# A nanobody against two helices of a DUF2892 protein

The nanobody covered two helical stretches of a DUF2892 domain-containing protein from Bacteroidota, along with nearby loops and the N-terminus. The first stretch set glutamates beside hydrophobic side chains, while the second, near the C-terminus, mixed nonpolar and basic residues.

Target sequence: MHITEKITNDRVRSFTSSEINEAIDQQMEENVEFYSIQNPVTIKRRIEELDAEWDIERILELNASTLALTGILLSAIGSKKWLLLSGLVTAFMAQHAIQGWCPPLELLRKLKVRTRKEIDMEKHFLLKALEARPDLK

Starting nanobody: QVQLQESGGGLVQAGGSLRLSCAASGSISIFTYIGWYRQAPGKEREFVAAITHKGRTFYRDSVKGRFTISRDNAKNTVYLQMNSLKPEDTAVYYCAAAYLWHEYAAFYWGQGTQVTVSS

Predicted starting complex, target first:
């Protein structure tokens, strides 16, 4: 199975080590094998869990927005040096938007946080498994 | 057009053992998984055990430790060794196989074999 070849245009993966990408892909394969043999209710529940799973971009966006706002508020009531926090965080988000990478991303990938494309690949195979379920034939 | 043929069912007393066989008309190594489901009268068909092409095994919690699934690729046959059988295990056991990793998902059922466990 060439799961890696099916995930294209994922800049986060291109900056992630092959070891981490392979571990993520292997876990996806094991999840698909495990859930695809379950009853349709269980498969549908897993798909809902995948839809609710926070992808790496969402985590970055929340953290960056929260820290940027915090820096602005602290500069308003305290030292103006807190604007450096807002500036640094905004610069990292600009770097991510342009390149698909920023320094905080490396930590998140080491923690196996998945991109939306990776999460949707698991969902894709589970949807195909649901369509082919033996209970309907 | 894969055909699955079950055999090995029958009547057995509680605590006894049976070995079910599922012979495939083609290579079993091409399936994502092949395994067993069962259906008692008046109940929905439920998963029992499965083995993947890489050899991973899965079991329903109620049979874990009592049933063992295995395969013989040379004979294109999957086996379910059922030990310590209970009356609750009484059902028609179906062999099932699936293709999931290809663009054409497909699933196949066998015709079933009756397993009856008397108390």
């Amino acid at each position: 199975m060439h799961i890696t070849e099916k995930i294209t245009n994922d800049r986060v993966r291109s900056f992630t080590s092959s070891e981490i990408n392979e571990a993520i892909d292997q876990q996806m394969e094991e999840n698909v094998e495990f859930y695809s043999i379950q009853n349709p209710v269980t498969i549908k529940r897993r798909i809902e869990e995948l839809d609710a799973e926070w992808d790496i971009e969402r985590i970055l966006e929340l953290n960056a927005s929260t820290l940027a706002l915090t820096g602005i508020l602290l500069s308003a009531i305290g030292s103006k040096k807190w604007l450096l926090l807002s500036g640094l965080v905004t610069a990292f988000m600009a770097q991510h938007a342009i390149q698909g990478w920023c320094p905080p991303l490396e930590l998140l990938r080491k923690l196996k946080v998945r991109t939306r494309k990776e999460i949707d690949m698991e969902k894709h195979f589970l949807l195909k498994a649901l369509e082919a379920r033996p209970d309907l034939k | 057009q894969v055909q699955l043929q079950e055999s090995g069912g029958g009547l057995v007393q509680a605590g006894g053992s049976l070995r079910l066989s599922c012979a495939a008309s083609g290579s079993i190594s091409i399936f994502t998984y092949i395994g067993w489901y069962r259906q008692a009268p008046g109940k929905e068909r439920e998963f029992v055990a499965a083995i993947t092409h890489k050899g991973r095994t899965f079991y329903r919690d109620s049979v874990k430790g009592r049933f063992t699934i295995s395969r013989d690729n040379a004979k294109n046959t999957v086996y379910l060794q059922m030990n310590s059988l209970k009356p609750e295990d009484t059902a028609v056991y179906y062999c099932a196989a699936a293709y999931l990793w290809h663009e054409y998902a497909a699933f196949y059922w066998g015709q079933g074999t009756q397993v009856t466990v008397s108390s």

Residues are numbered sequentially along each chain, not by an antibody scheme. Each step made one or more swaps in the reference, the best design up to that point. All structures and outcomes here came from computational prediction, not from laboratory measurement.

## The loops around target E33 and the N-terminus

Step 1, W101->Y with E103->H in CDR3, left predicted binding about the same. The tryptophan had spanned target M1, I3, E29, V32 and F125, whereas tyrosine hydrogen-bonded to target H2, and H103 found no steady partner. New contacts from binder I30 and H102 may have compensated.

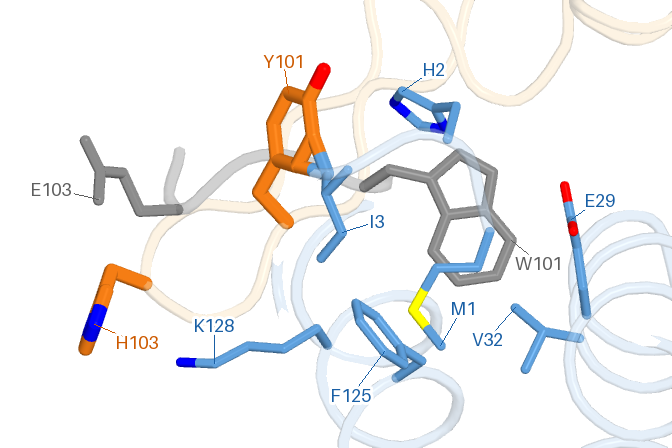
W101->Y and E103->H near target M1, H2, F125 and K128, with old side chains gray, new ones orange and target residues blue. These views use one predicted model apiece and draw its polar contacts as dashes; the text follows the consensus of the predictions, so the two can differ.

In step 2, T52->N in CDR2 was predicted to diminish binding. Asparagine added a hydrogen bond to target E33, but binder R56 lost its salt bridge to that glutamate and its bond to the target's E30 backbone. The trade was probably a poor one.

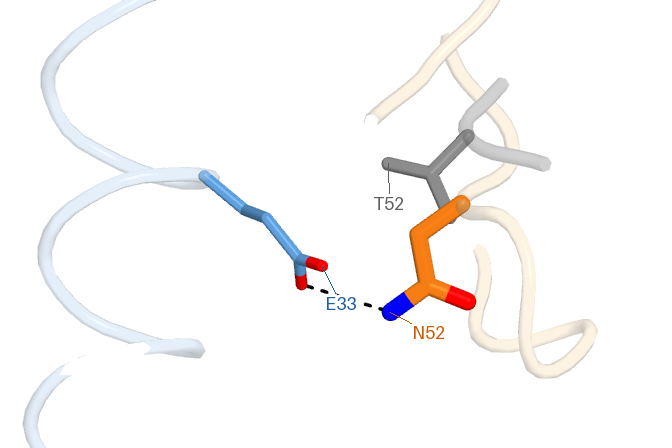
T52->N beside target E33.

Step 3 tried Y33->M in CDR1, with little predicted effect. Methionine gave up a hydrogen bond to the target's S36 backbone, but stayed against I37 and reached E33, suggesting that the aromatic ring was dispensable.

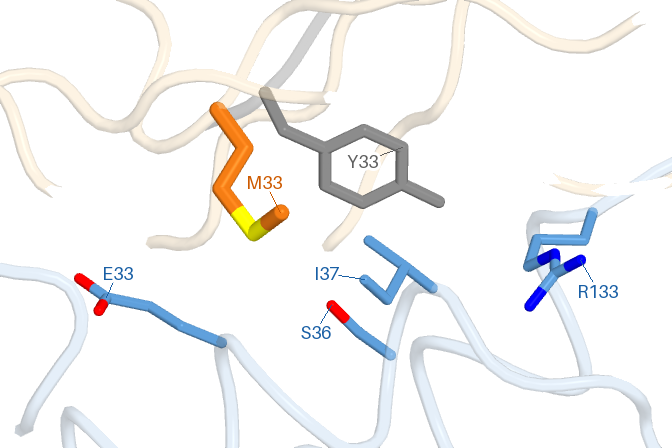
Y33->M among target E33, S36, I37 and R133.

Step 4 paired Y99->I with W101->T in CDR3 and was predicted to boost binding, so it became the reference. I99 grazed target M1, where tyrosine had lacked a steady contact, and T101 kept only M1 of the tryptophan's partners. Binder R45, H53 and H102 gained contacts with target L136, M1 and M121, respectively. Shedding bulk may have let the loops settle, though neither swap was tested alone.

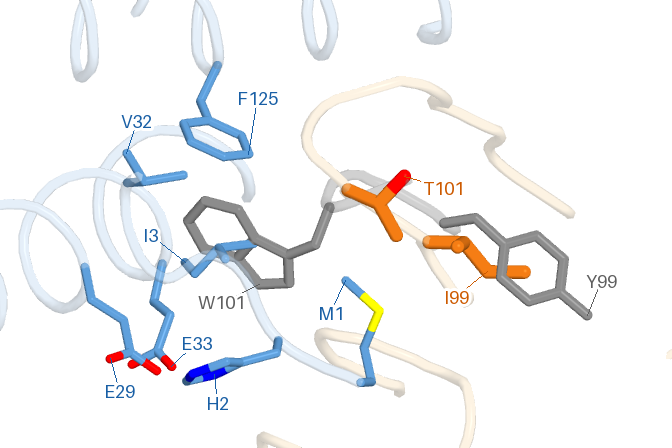
Y99->I and W101->T near target M1, I3, E29, V32 and F125.

T101->Y, in step 5, made no real difference to predicted binding. Threonine had rested on target M1, while tyrosine only brushed H2 and F125, so a ring apparently added little here.

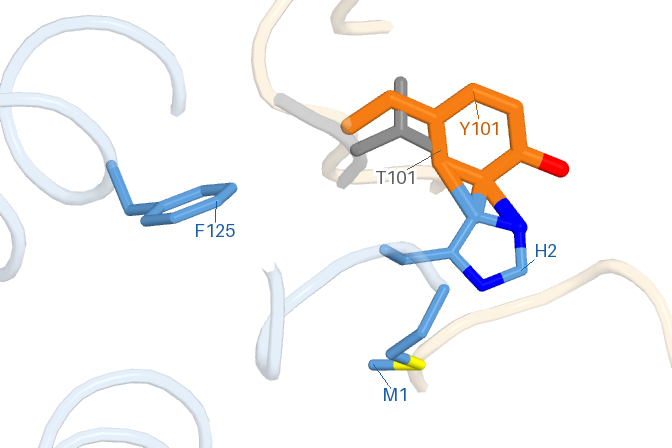
T101->Y near target M1, H2 and F125.

## CDR3 along the C-terminal helix

With F107->L in step 6, predicted binding held level. Phenylalanine had covered target A132, R133 and P134 at the end of the helix. Leucine retained the first two, which suggested that another sizeable hydrophobic side chain could serve.

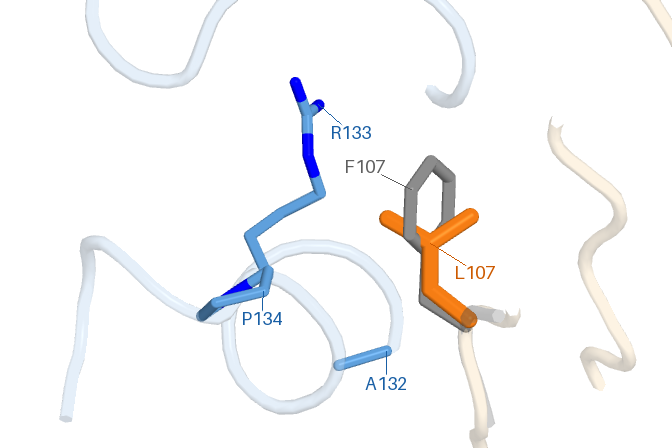
F107->L against target A132, R133 and P134.

Step 7 combined A106->K with F107->V and was predicted to diminish binding. Position 106 skimmed target A132 either way, but valine reached only R133. Its shorter reach was a plausible cause, although the added lysine may also have contributed.

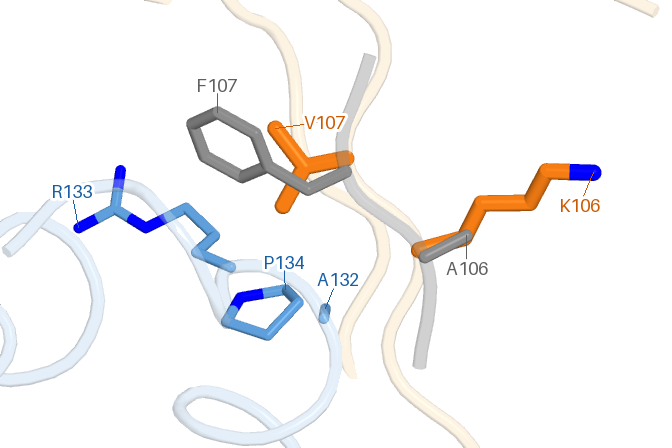
A106->K and F107->V near target A132, R133 and P134.

Together, F58->Y in CDR2 and L100->A in CDR3 were predicted to diminish binding sharply in step 8. Y58 kept the same target partners, E33, F34 and I37, whereas A100 lost the leucine's contact with target A129. That pointed toward lost hydrophobic bulk at position 100, without ruling out the other swap.

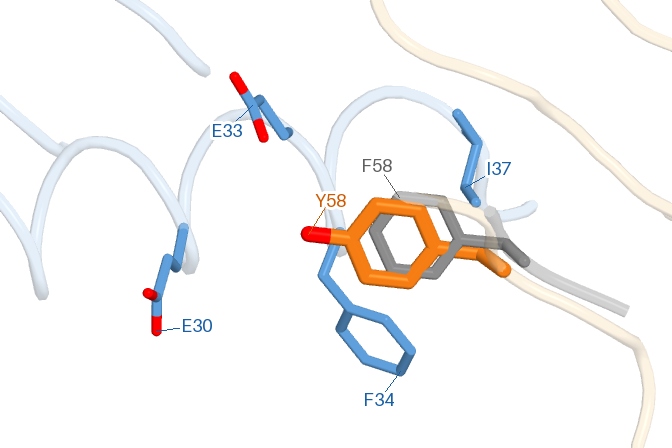
F58->Y beside target E30, E33, F34 and I37.

Step 9, L100->D alone, was also predicted to diminish binding greatly. The nanobody could no longer be placed reliably, so there were no new contacts to read. A carboxylate is costly to strip of water, and probably suited the leucine's nonpolar spot on target A129 poorly.

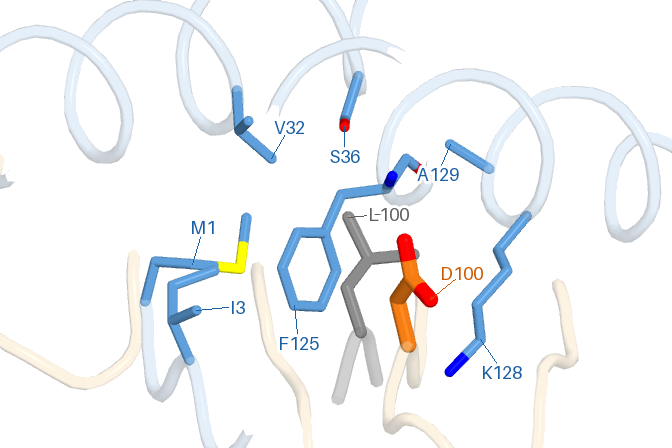
L100->D with target V32, S36, F125, K128 and A129.

## Target S36 and the surrounding loop contacts

In step 10, Y33->N was predicted to boost binding and was carried forward. Tyrosine had lain against target S36 and I37, bonding to the S36 backbone; asparagine bonded to the serine's side chain, and the nanobody shifted. Binder Y37, A50 and H53 gained contacts with target N39, I37 and E33, respectively, while some others lapsed. The shorter polar residue may have allowed a better seat on the helix.

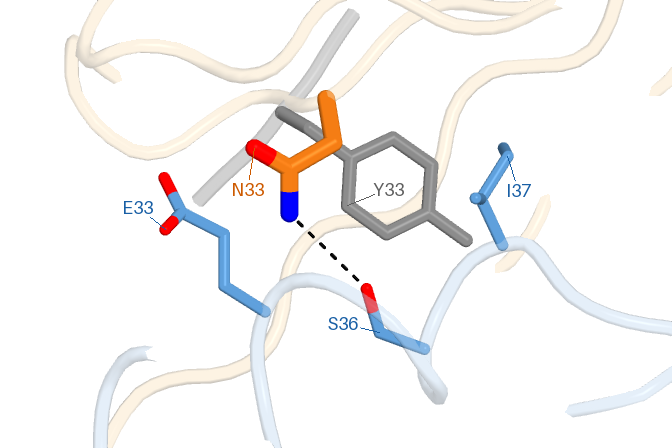
Y33->N beside target E33, S36 and I37.

Step 11 made F107->V by itself, which was predicted to diminish binding severely. Phenylalanine had been touching target I37, R133 and P134, and with valine no dependable binding arrangement emerged. In this reference, valine was apparently too small for the site.

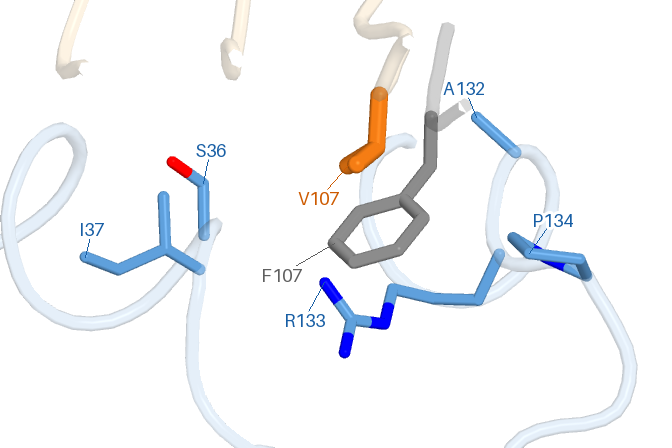
F107->V with target I37, A132, R133 and P134.

F31->R in CDR1 and Y104->M in CDR3 left predicted binding essentially unchanged in step 12. Arginine traded the ring's contact with target H2 for glancing ones with M1 and I3, and position 104 remained at the fringe of target K128. Both positions seemed peripheral.

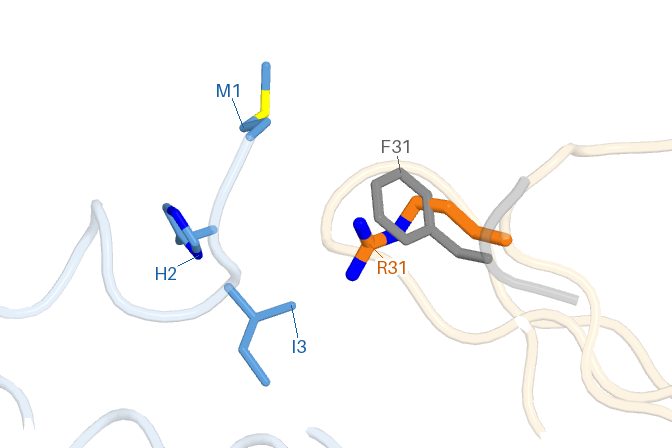
F31->R near target M1, H2 and I3.

## The CDR3 tip near target K6

Step 13 brought T52->S, H53->N, A98->L and H102->Y, a set that was predicted to boost binding and became the reference. Histidine 102 had contacted target K6, F125 and K128; tyrosine nestled among K6, M121, H124 and F125, with its backbone bonded to H124. S52 stayed on target E33, N53 lost a hydrogen bond to it, and L98 touched target S36 but not I37. The broader aromatic contact was an attractive explanation, but the credit belonged to all four swaps as a group.

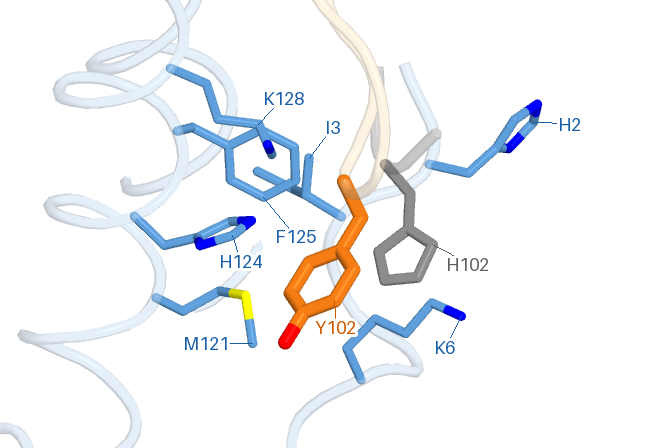
H102->Y among target K6, M121, H124, F125 and K128.

Y102->W with F107->E, in step 14, was predicted to diminish binding. Tryptophan preserved the tyrosine's contacts. Glutamate formed a salt bridge with target R133 but let go of A132 and P134, so the charge pair probably failed to repay the lost nonpolar contact.

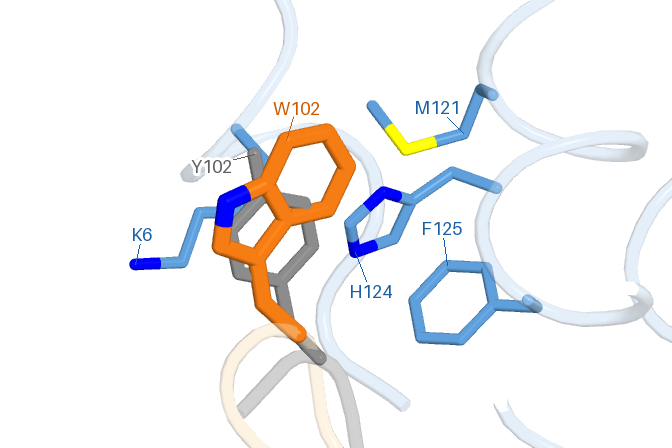
Y102->W among target K6, M121, H124 and F125.

Step 15 joined R56->T to E103->Y, and predicted binding scarcely moved. Threonine lost the arginine's salt bridge to target E33 and its hold on E30. Tyrosine replaced a salt bridge to target K6 with a hydrogen bond and close contact. Either those bridges mattered little, or gains offset losses.

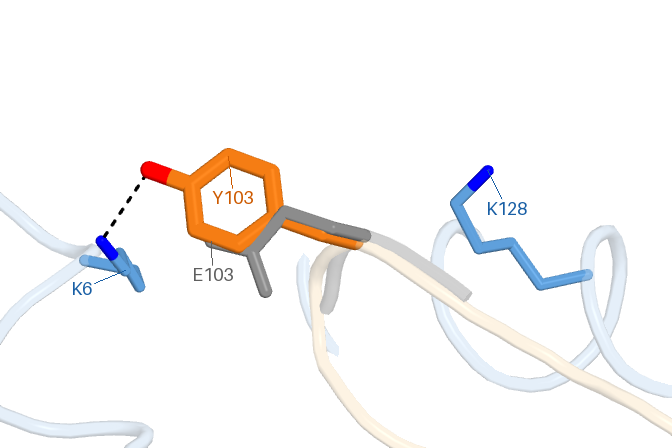
E103->Y near target K6 and K128.

The prediction for step 16, E103->D, was likewise neutral. The shorter acid lost the salt bridge to target K6, more direct evidence that this pairing contributed little.

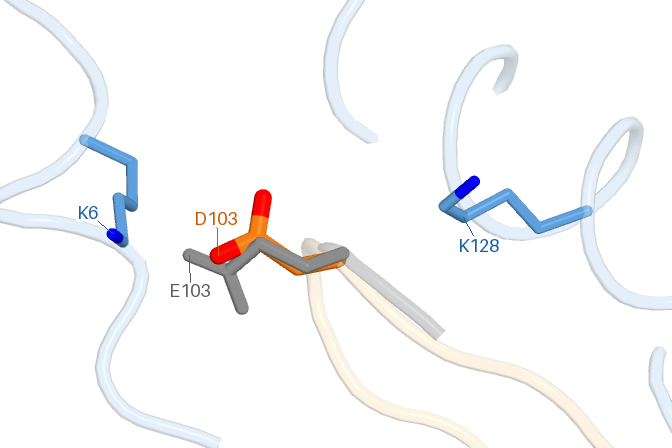
E103->D near target K6 and K128.

## The flanks of CDR3 between the helices

In step 17, L98->Q was predicted to bind about as well as the reference. Leucine had simply leaned on target S36, while glutamine hydrogen-bonded to its backbone and side chain and reached I37. Those bonds may only have replaced ones the amide would otherwise make with water.

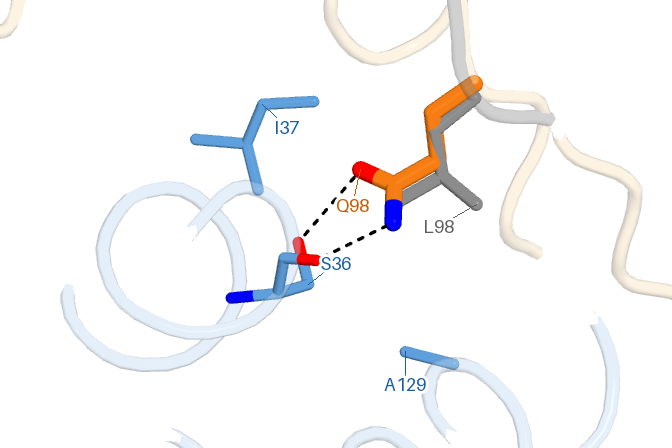
L98->Q beside target S36, I37 and A129.

Step 18, A105->Y with A106->I, was predicted to diminish binding steeply. Alanine 105 had touched only target K128; tyrosine added S36, A129, A132 and R133, while I106 had no lasting contact. Meanwhile, binder N33, Y37 and A50 lost contacts with target S36, Q38 and I37, respectively. The extra bulk may have levered the nanobody off its seat there.

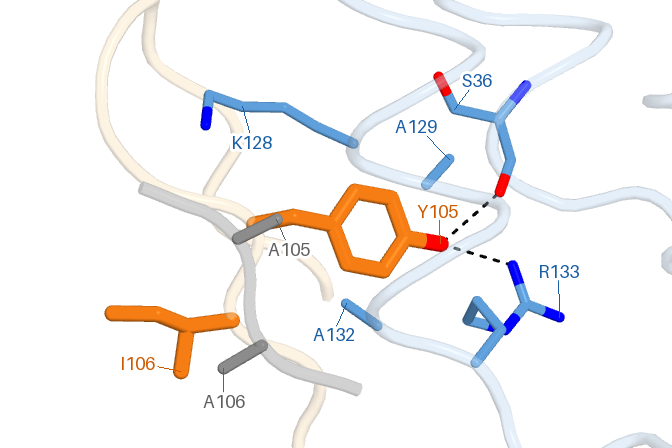
A105->Y and A106->I near target S36, K128, A129, A132 and R133.

## The whole interface

The best design came from step 13 and was predicted to bind far better than the start. It carried Y33->N, T52->S, H53->N, A98->L, Y99->I, W101->T and H102->Y.

Final nanobody: QVQLQESGGGLVQAGGSLRLSCAASGSISIFTNIGWYRQAPGKEREFVAAISNKGRTFYRDSVKGRFTISRDNAKNTVYLQMNSLKPEDTAVYYCAALILTYEYAAFYWGQGTQVTVSS

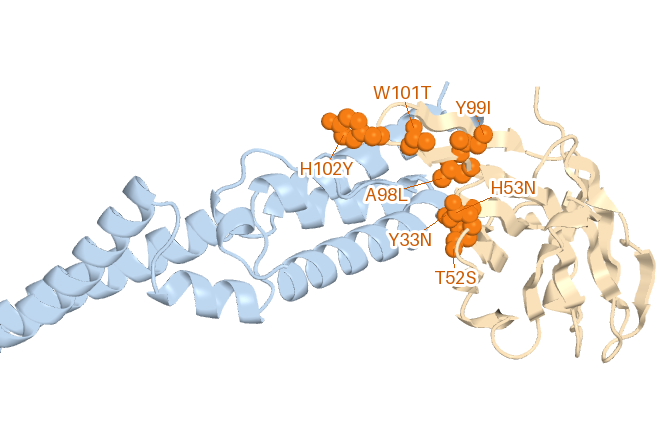
The final complex, with the target pale blue, the nanobody pale orange and side chains that differ from the start as orange spheres.

On the target's C-terminal stretch, the predictions favored hydrophobic side chains from CDR3: leucine at 100 against A129, and phenylalanine or leucine at 107 against A132 and R133. The best design also set a tyrosine at 102 against target M121, H124 and F125. On the other helix, the predictions preferred a compact, polar asparagine at binder position 33, bonded to target S36, with binder Y37, F47 and F58 covering the surface nearby.

Binder positions 101 and 103 tolerated variety, and 98 accepted glutamine. The swaps to avoid were aspartate at 100, valine at 107 and asparagine at 52, with paired swaps also casting doubt on alanine at 100, glutamate at 107 and bulk at 105 and 106. An extra hydrogen bond or salt bridge did not guarantee better predicted binding, especially when existing contacts were lost in exchange.